A nanobody against a DUF721 domain protein: what each mutation does at the interface

The starting design is a nanobody of 125 residues that sits on a mostly helical face of its target, a DUF721 domain-containing protein from Chitinophaga. The sequence used may be a single domain of that protein. Every verdict on binding here comes from a score predicted for the interface, and the structures are models too; nothing has been measured.

Target sequence: MGDALRDYLNKSRLKPRLLEVKVQENWEQLMGKTIARYTQSIALIDGKLIITTAVGPLKQELMYSKDKILKLVNEMLEEPAIREVIIK
Starting nanobody: QVQLVESGGGLVQAGGSLRLSCAASGRTSSLDVMGWFRQAPGKEREFVAAIDLSDGSTYYADSVKGRFTISRDNAKNTVYLQMNSLKPEDTAVYYCAAMLFLFGTPSNPEDYDYWGQGTQVTVSS

Backbone model:
């Protein structure tokens, strides 16, 4: 196994964290102030964007909007980093 | 990043008509709702009308129902407010507004993410 491949794999382990921070830093710009105000946390794990909120009506709206959220986040990241949106 | 620019305001006699336009530019495909609010001197900003950009559903304040019609030109990302049978009570600054995600009803100004600068409508008797 060459050194270049090993370096790539190590760099790839850092990339999900960097993408997660970028989503967190841009959340209000992407989703608007109401959703951002009531979002408790955002995590990016294994291609899954996990959005946590305690507000029931917001969970419902987010679940109906998963495809839009996925599109907006991947467009901002400029790559297909997210394959699934999970609402908790 | 969405910019909203209103046009079409002016002075009109009671019983007359005006058509307001709101041109949206930027990332307009991210918008769920566009609508109109108005504010008269000494009064709070008031919901007028809104349209859900995904399905075309329209919403109106009771005070304008039957007189005002909101519509959309998808080709130009422009929303129109046709105001008929105008009354002096309709005198106000009219603001275009847009919402990224519809949450609840489109009547609460605090849920709108983008606002235009406003256009004056004056209805004289």
């Amino acid at each position: 196994m060459g050194d270049a491949l090993r370096d790539y794999l190590n760099k790839s382990r850092l990339k999900p964290r960097l993408l997660e921070v970028k989503v967190q830093e841009n959340w209000e710009q992407l989703m608007g102030k109401t959703i951002a105000r009531y979002t408790q946390s955002i995590a990016l794990i294994d291609g899954k964007l996990i959005i946590t909120t305690a507000v029931g009506p917001l969970k419902q709206e987010l679940m109906y909007s998963k495809d839009k959220i996925l599109k907006l986040v991947n467009e901002m990241l400029e790559e297909p980093a997210i394959r699934e949106v999970i609402i908790k | 990043q969405v910019q909203l620019v209103e046009s079409g305001g002016g002075l009109v006699q009671a019983g007359g008509s005006l058509r307001l336009s709101c041109a949206a530019s930027g990332r307009t495909s991210s918008l769920d709702v566009m609508g109109w609010f108005r504010q008269a001197p000494g009064k709070e900003r008031e919901f007028v009308a809104a349209i859900d950009l995904s399905d075309g559903s329209t919403y109106y304040a009771d005070s304008v129902k039957g007189r005002f019609t909101i519509s959309r030109d998808n080709a130009k990302n422009t929303v129109y407010l046709q105001m008929n049978s105008l009354k002096p009570e309709d005198t106000a600054v009219y603001y275009c507004a847009a919402m990224l995600f519809l949450f609840g009803t489109p009547s609460n100004p605090e849920d709108y993410d983008y606002w235009g600068q406003g256009t004056q409508v004056t209805v004289s008797s």

Residues are numbered sequentially along each chain, not by an antibody scheme. The nanobody uses two loops, CDR1 and CDR3. In CDR3, L100 lies against target M31 and its backbone hydrogen-bonds to target K68. F101 is buried among M31, I35, S65, K68, I69 and L72 of the target, while F103 fills a second greasy patch formed by T34, P57 and L58. Nearby, D111 hydrogen-bonds to T34, the Y112 backbone to K33, and the D113 side chain to the backbone of K33. In CDR1, R27 forms a salt bridge with target E75, S30 sits against L72 with a backbone hydrogen bond to K68, and D32 pairs with K68 although E61, of like charge, is close. This design is the first lead.

The first variant combines L to Y at position 31 with L to T at position 100, and it underperforms the current lead in silico. Y31 stays at the margin near target K68, as L31 did. T100 keeps the backbone hydrogen bond to K68 but loses the contact with M31, probably because its side chain is smaller and more polar. New contacts from R27 to L72 and from T28 to E75 do not make up the difference. The lead stays.

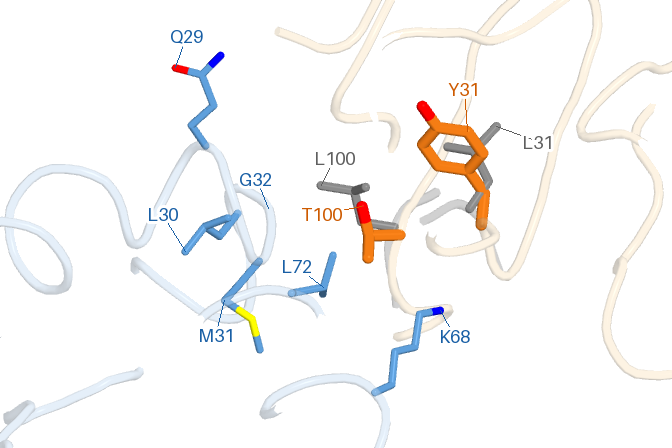
Close-up of L to T at position 100 and L to Y at position 31, with the old side chains in gray, the new ones in orange and target residues including M31, K68 and L72 in blue. Throughout, dashed lines are the polar contacts of just the one model drawn; a bond that most other predictions lack is treated as absent in the text.

Next come L to F at position 100 and F to M at position 103. The modelled interface deteriorates, and the lead is unchanged. In the lead, L100 touches M31 and F103 covers T34, P57 and L58; in the variant, the model settles on no reliable placement, so there are no new contacts to read. Both replacements are still hydrophobic, so loss of greasy character is not an obvious cause, and the contacts leave the result unexplained.

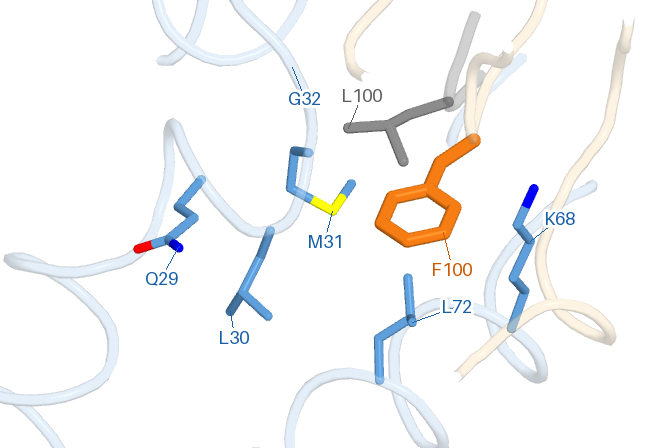
Close-up of L to F at position 100, with target residues including L30, M31, K68 and L72.

The variant with D to F at position 32 and F to Y at position 101 is expected to reduce affinity strongly, so it is set aside. D32 is the partner of target K68, and F101 is the ring at the centre of the CDR3 contact. The variant's placement is too uncertain to show what replaces them. A likely factor is that F32 carries no charge to offer K68, though the change at position 101 may matter as much.

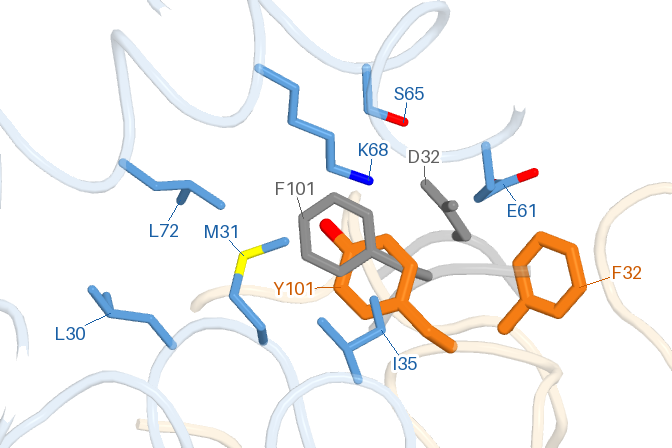
Close-up of F to Y at position 101 and D to F at position 32, with target residues including M31, E61, K68 and L72.

F to W at position 101 is then paired with Y to S at position 114. This variant falls far behind the current lead in silico, and the lead stands. F101 has broad contact with the target, whereas Y114 only grazes Q29. The larger W ring may not fit the space F101 occupies, but the binding pose is not predicted reliably enough to confirm that.

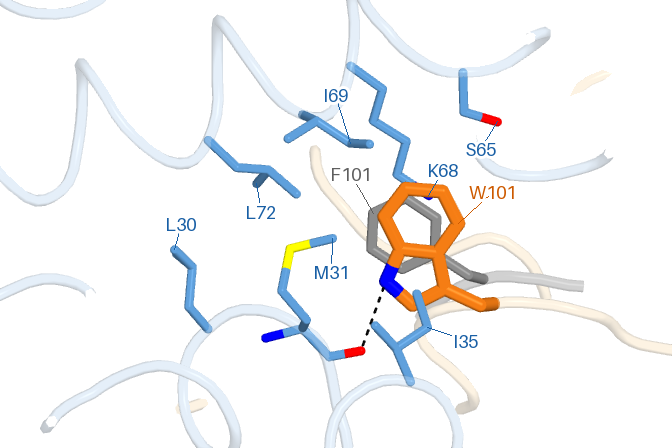
Close-up of F to W at position 101, with target residues including M31, I35, K68 and L72.

D to G at position 111 and Y to I at position 112 leave the predicted affinity about where it was, and the lead is kept. G111 has no side chain, so the hydrogen bond D111 makes to target T34 disappears and only a marginal contact remains. I112 still hydrogen-bonds to K33, presumably because that bond comes from the backbone and does not need the tyrosine ring.

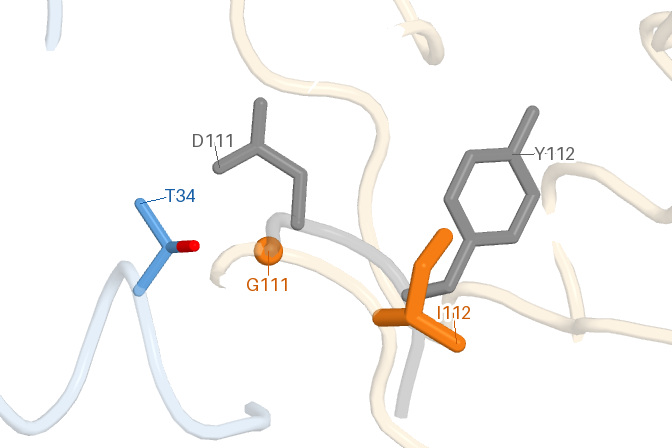
Close-up of Y to I at position 112 and D to G at position 111, with target residue T34.

With D to W at position 32 and Y to D at position 112, the modelled interface deteriorates badly, and the lead does not change. D32 gives up its salt bridge with target K68 for a bulky neutral ring, which probably leaves that lysine without its partner. Position 112 gains a negative charge at the same time, and with no dependable pose the two effects cannot be separated.

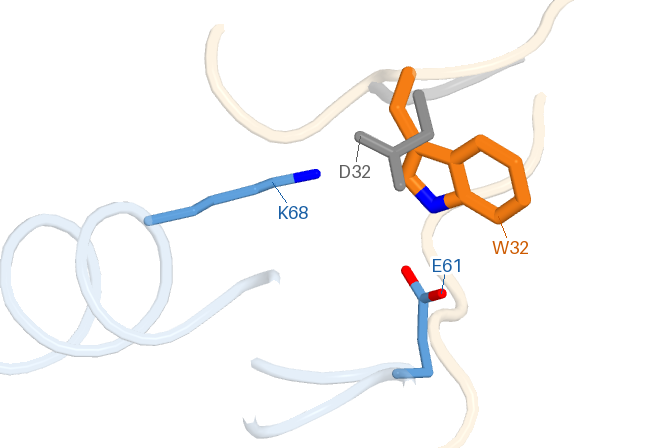
Close-up of D to W at position 32, with the variant laid onto the earlier design's pose and target residues E61 and K68 shown.

The next variant carries L to I at position 31 and F to W at position 101. It underperforms in silico, plainly though not drastically, and is not carried forward. Here the pose can be read: W101 still covers M31, I35, S65, K68 and I69 of the target, and its side chain gains a hydrogen bond to the backbone of M31. It loses L72, however, and I31 loses the slight contact L31 had with K68. A new backbone hydrogen bond from E110 to K33 does not compensate. The larger ring may simply match this pocket less well.

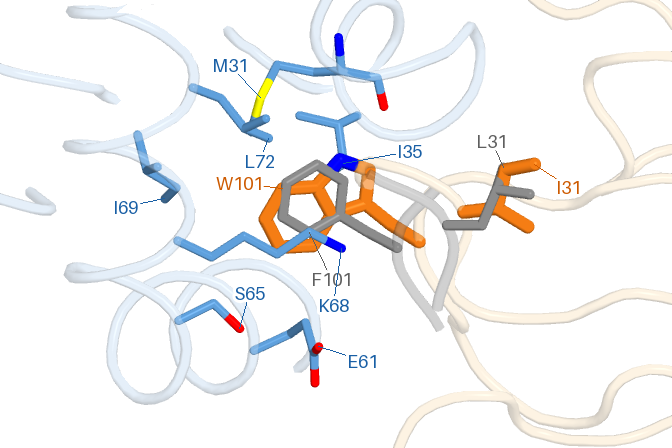
Close-up of F to W at position 101 and L to I at position 31, with target residues including M31, I35, K68 and I69.

S to A at position 30 and M to T at position 34 give a variant predicted to bind about as well as the current lead, which therefore stays. A30 keeps both the backbone hydrogen bond to target K68 and the contact with L72, so the serine hydroxyl seems to add little. Position 34 has no steady contact with the target before or after.

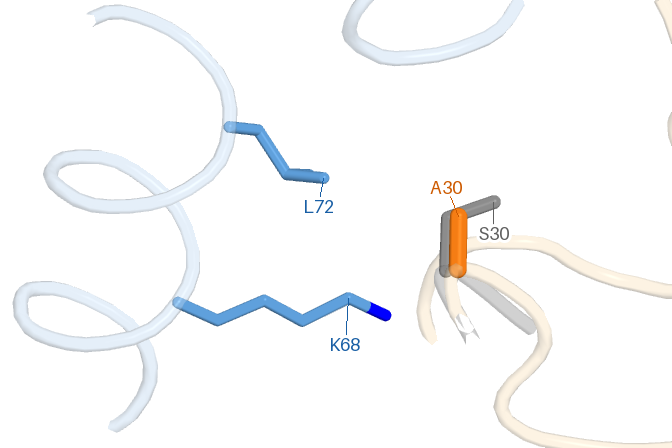
Close-up of S to A at position 30, with target residues K68 and L72.

F to W at position 101 appears again, now with P to F at position 106, and affinity is expected to drop sharply. The lead is retained. P106 makes no steady contact with the target, so any effect it has would be indirect, perhaps through the shape of the loop. The pose is again unreliable, and the contacts do not show which mutation does the harm.

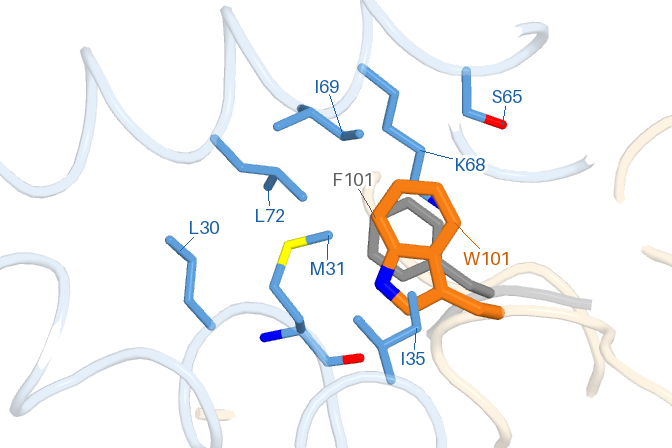
Close-up of F to W at position 101, with target residues including L30, M31, S65 and I69.

V to A at position 33 and M to T at position 34 make no real difference to the modelled interface, and the lead remains. Neither position touches the target steadily in either version, which fits the flat result.

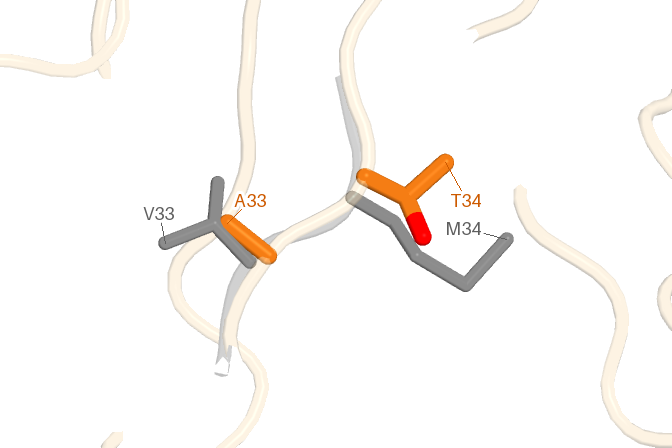
Close-up of V to A at position 33 and M to T at position 34, where no target residue is close enough to be drawn.

The variant with L to W at position 100 and F to R at position 103 underperforms by a wide margin in silico and is dropped. F103 lies against the greasy surface of target P57 and L58, and a positively charged R is a poor match for such a patch. W100 is also much larger than L100, and without a trustworthy pose the blame cannot be divided.

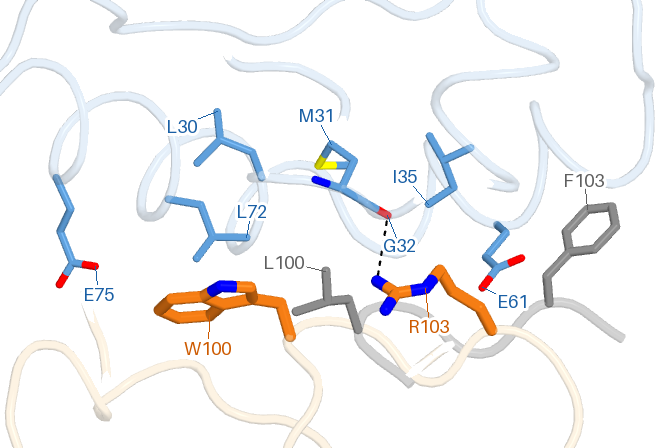
Close-up of L to W at position 100 and F to R at position 103, with target residues including M31, I35, E61 and L72.

D to Y at position 32 and Y to F at position 112 are together expected to weaken binding greatly, so the lead holds. Y32 is polar but uncharged, and it probably cannot replace the salt bridge between D32 and target K68. F112 is a milder change, since the contact there comes from the backbone, but the model gives no firm pose in which to check it.

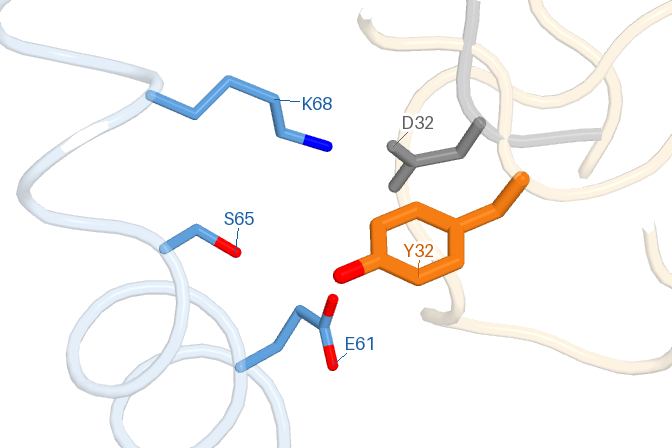
Close-up of D to Y at position 32, with target residues E61, S65 and K68.

The next variant joins L to N at position 31 with D to S at position 113. It outperforms the current lead by a wide margin in silico and becomes the new lead. N31 remains a marginal neighbour of K68. D113 had a side-chain hydrogen bond to the backbone of target K33; S113 instead bonds to Q29 through its own backbone and to the backbone of Q29 through its side chain. Elsewhere, F103 reaches I35 and E110 engages K33, while L100 lets go of M31. The small polar serine may suit the exposed backbone at Q29, but the two mutations came together and the credit cannot be assigned.

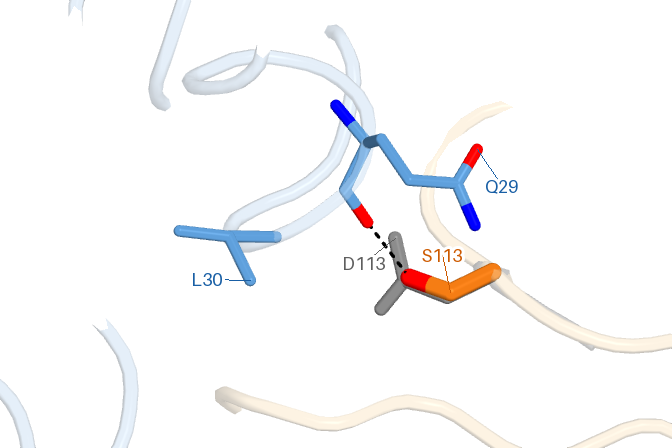
Close-up of D to S at position 113, with the old binder laid onto the new pose and target residues Q29 and L30 shown.

On this new lead, R to S at position 27 and S to F at position 113 make the modelled interface far worse, and the lead is kept. S27 has the same marginal contact with target E75 that R27 has in this lead. F113 leans against Q29 but loses both hydrogen bonds to it, as expected for a side chain that cannot form them. The backbone pairing between E110 and K33 goes as well, and a new contact from F103 to T34 does not offset this.

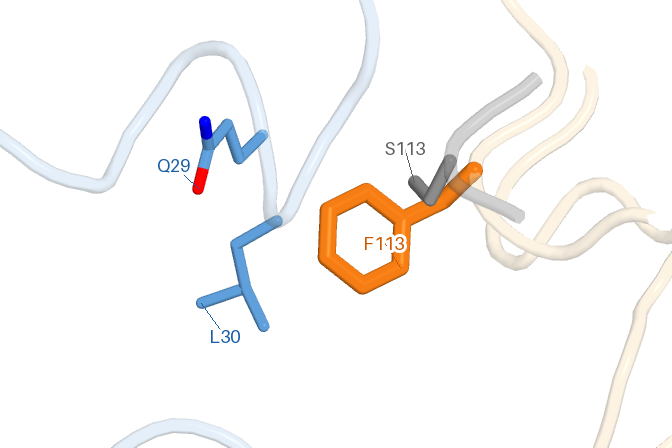
Close-up of S to F at position 113, with target residues Q29 and L30.

E to R at position 110 comes with Y to H at position 114, and predicted affinity falls steeply; the lead stands. R110 keeps the backbone pairing with target K33 and still lies against it, but the salt bridge is gone. Two positive charges now face each other, a likely source of repulsion. S113 also loses its hydrogen bonds to Q29, while H114 stays at the edge of the interface.

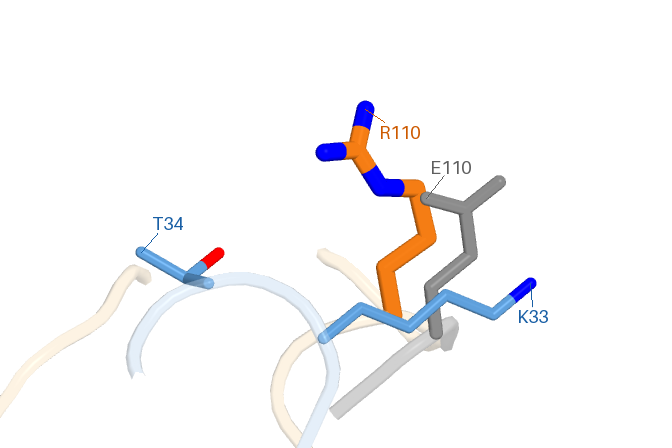
Close-up of E to R at position 110, with target residues K33 and T34.

L to V at position 100 and F to G at position 103 produce a variant that underperforms severely in silico, and the lead is unchanged. In the lead, L100 sits against target L30 and L72, and F103 against I35, Y38, P57, L58 and E61. G103 has no side chain to fill that second patch, which probably matters, though V100 may contribute and the pose is uncertain.

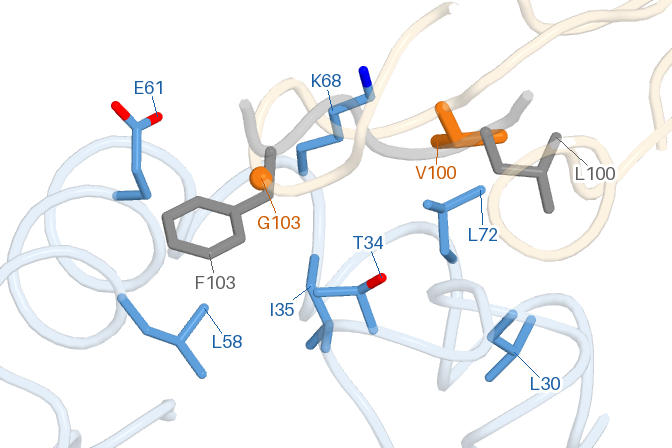
Close-up of F to G at position 103 and L to V at position 100, with target residues including I35, L58, K68 and L72.

With E to I at position 110 and Y to R at position 114, the modelled interface again deteriorates strongly, and the variant is discarded. I110 still touches K33 but loses both the salt bridge and the backbone pairing; an uncharged side chain cannot balance the lysine. The S113 hydrogen bonds to Q29 vanish too, and R114 finds no steady contact with the target.

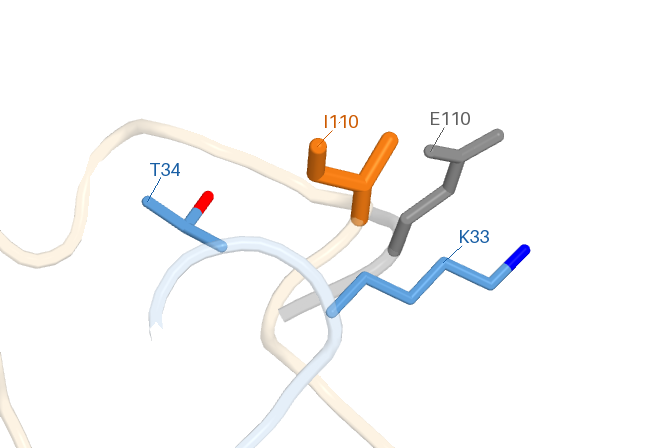
Close-up of E to I at position 110, with target residues K33 and T34.

R to N at position 27 and E to D at position 110 together outperform the current lead in silico, and the variant takes over as lead. N27 gains a hydrogen bond to target E75. D110 preserves everything E110 did with K33: the backbone pairing, the close contact and the salt bridge, as its retained negative charge would suggest. S30 also regains contact with L72. Which of the two mutations helps more remains open.

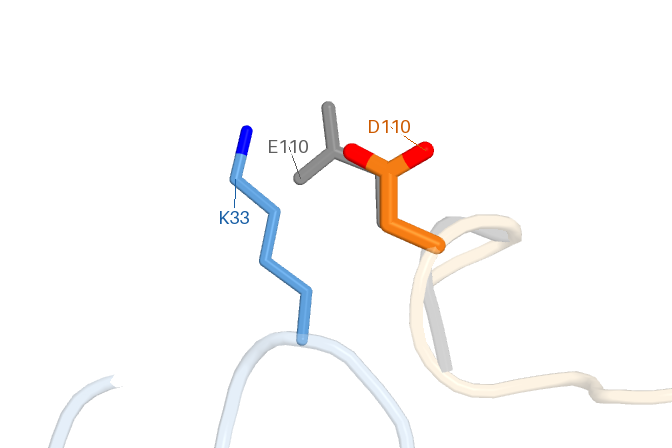
Close-up of E to D at position 110, with target residue K33.

N to L at position 31, which restores the starting residue, is combined with S to N at position 113. The variant is expected to enhance affinity further and becomes the lead. L31 has no steady contact with the target. N113 keeps side-chain hydrogen bonds to the backbone of Q29 and L30 but loses its own backbone bond to Q29. F101 now also touches L30, while N27 loses its hydrogen bond to E75. The amide side chain of N113 appears well suited to exposed backbone, though its effect is not isolated from that of L31.

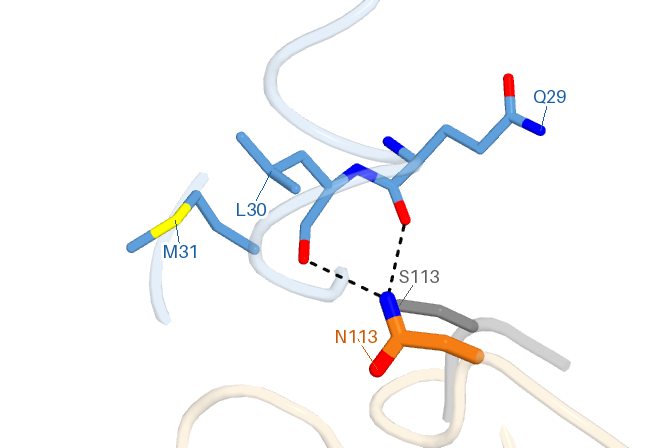
Close-up of S to N at position 113, with target residues Q29, L30 and M31.

This last lead is the best design overall, with a modelled interface far better than that of the start. It differs from the starting nanobody at three positions: N27, D110 and N113.

Final nanobody: QVQLVESGGGLVQAGGSLRLSCAASGNTSSLDVMGWFRQAPGKEREFVAAIDLSDGSTYYADSVKGRFTISRDNAKNTVYLQMNSLKPEDTAVYYCAAMLFLFGTPSNPDDYNYWGQGTQVTVSS

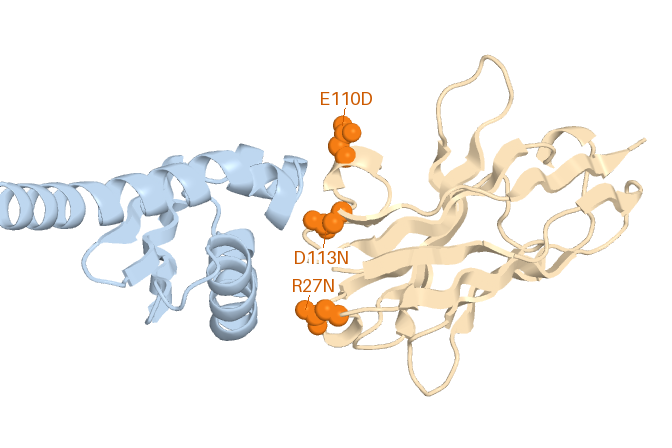
The whole final complex, with the target in pale blue, the binder in pale orange and the side chains that differ from the start as orange spheres.

The predictions favor a binder that meets this target with two hydrophobic anchors surrounded by well-placed polar groups. F101 covers L30, M31, I69 and L72, and F103 fills the patch around I35, Y38, P57 and L58. Every replacement tried at either position scores worse, though always alongside another mutation. L100 supports them from beside L72, and no substitute tried there does well, but it was often changed together with F103.

The target's two lysines call for negative charge. D32 pairs with K68, and all the aromatic replacements tried there are predicted to be much worse, each with a second change present. Position 110 wants an acid facing K33: E and D both serve, while R and I appear in strongly weakened variants that also alter position 114. At position 113, a small polar side chain that can hydrogen-bond to the backbone of Q29 and L30 looks best, with S and N in the improved designs and a bulky F in a much poorer one.

Other positions look more forgiving. Positions 30, 33 and 34 accept the small changes tried, and G111 with I112 costs little. Position 31 shows no clear preference, and N27 belongs to the best design even though its bond to E75 does not persist. The main things to avoid are losing the aromatic anchors, removing the acids that face K33 and K68, adding positive charge beside K33, and putting a large hydrophobic group where the backbone at Q29 needs a polar partner.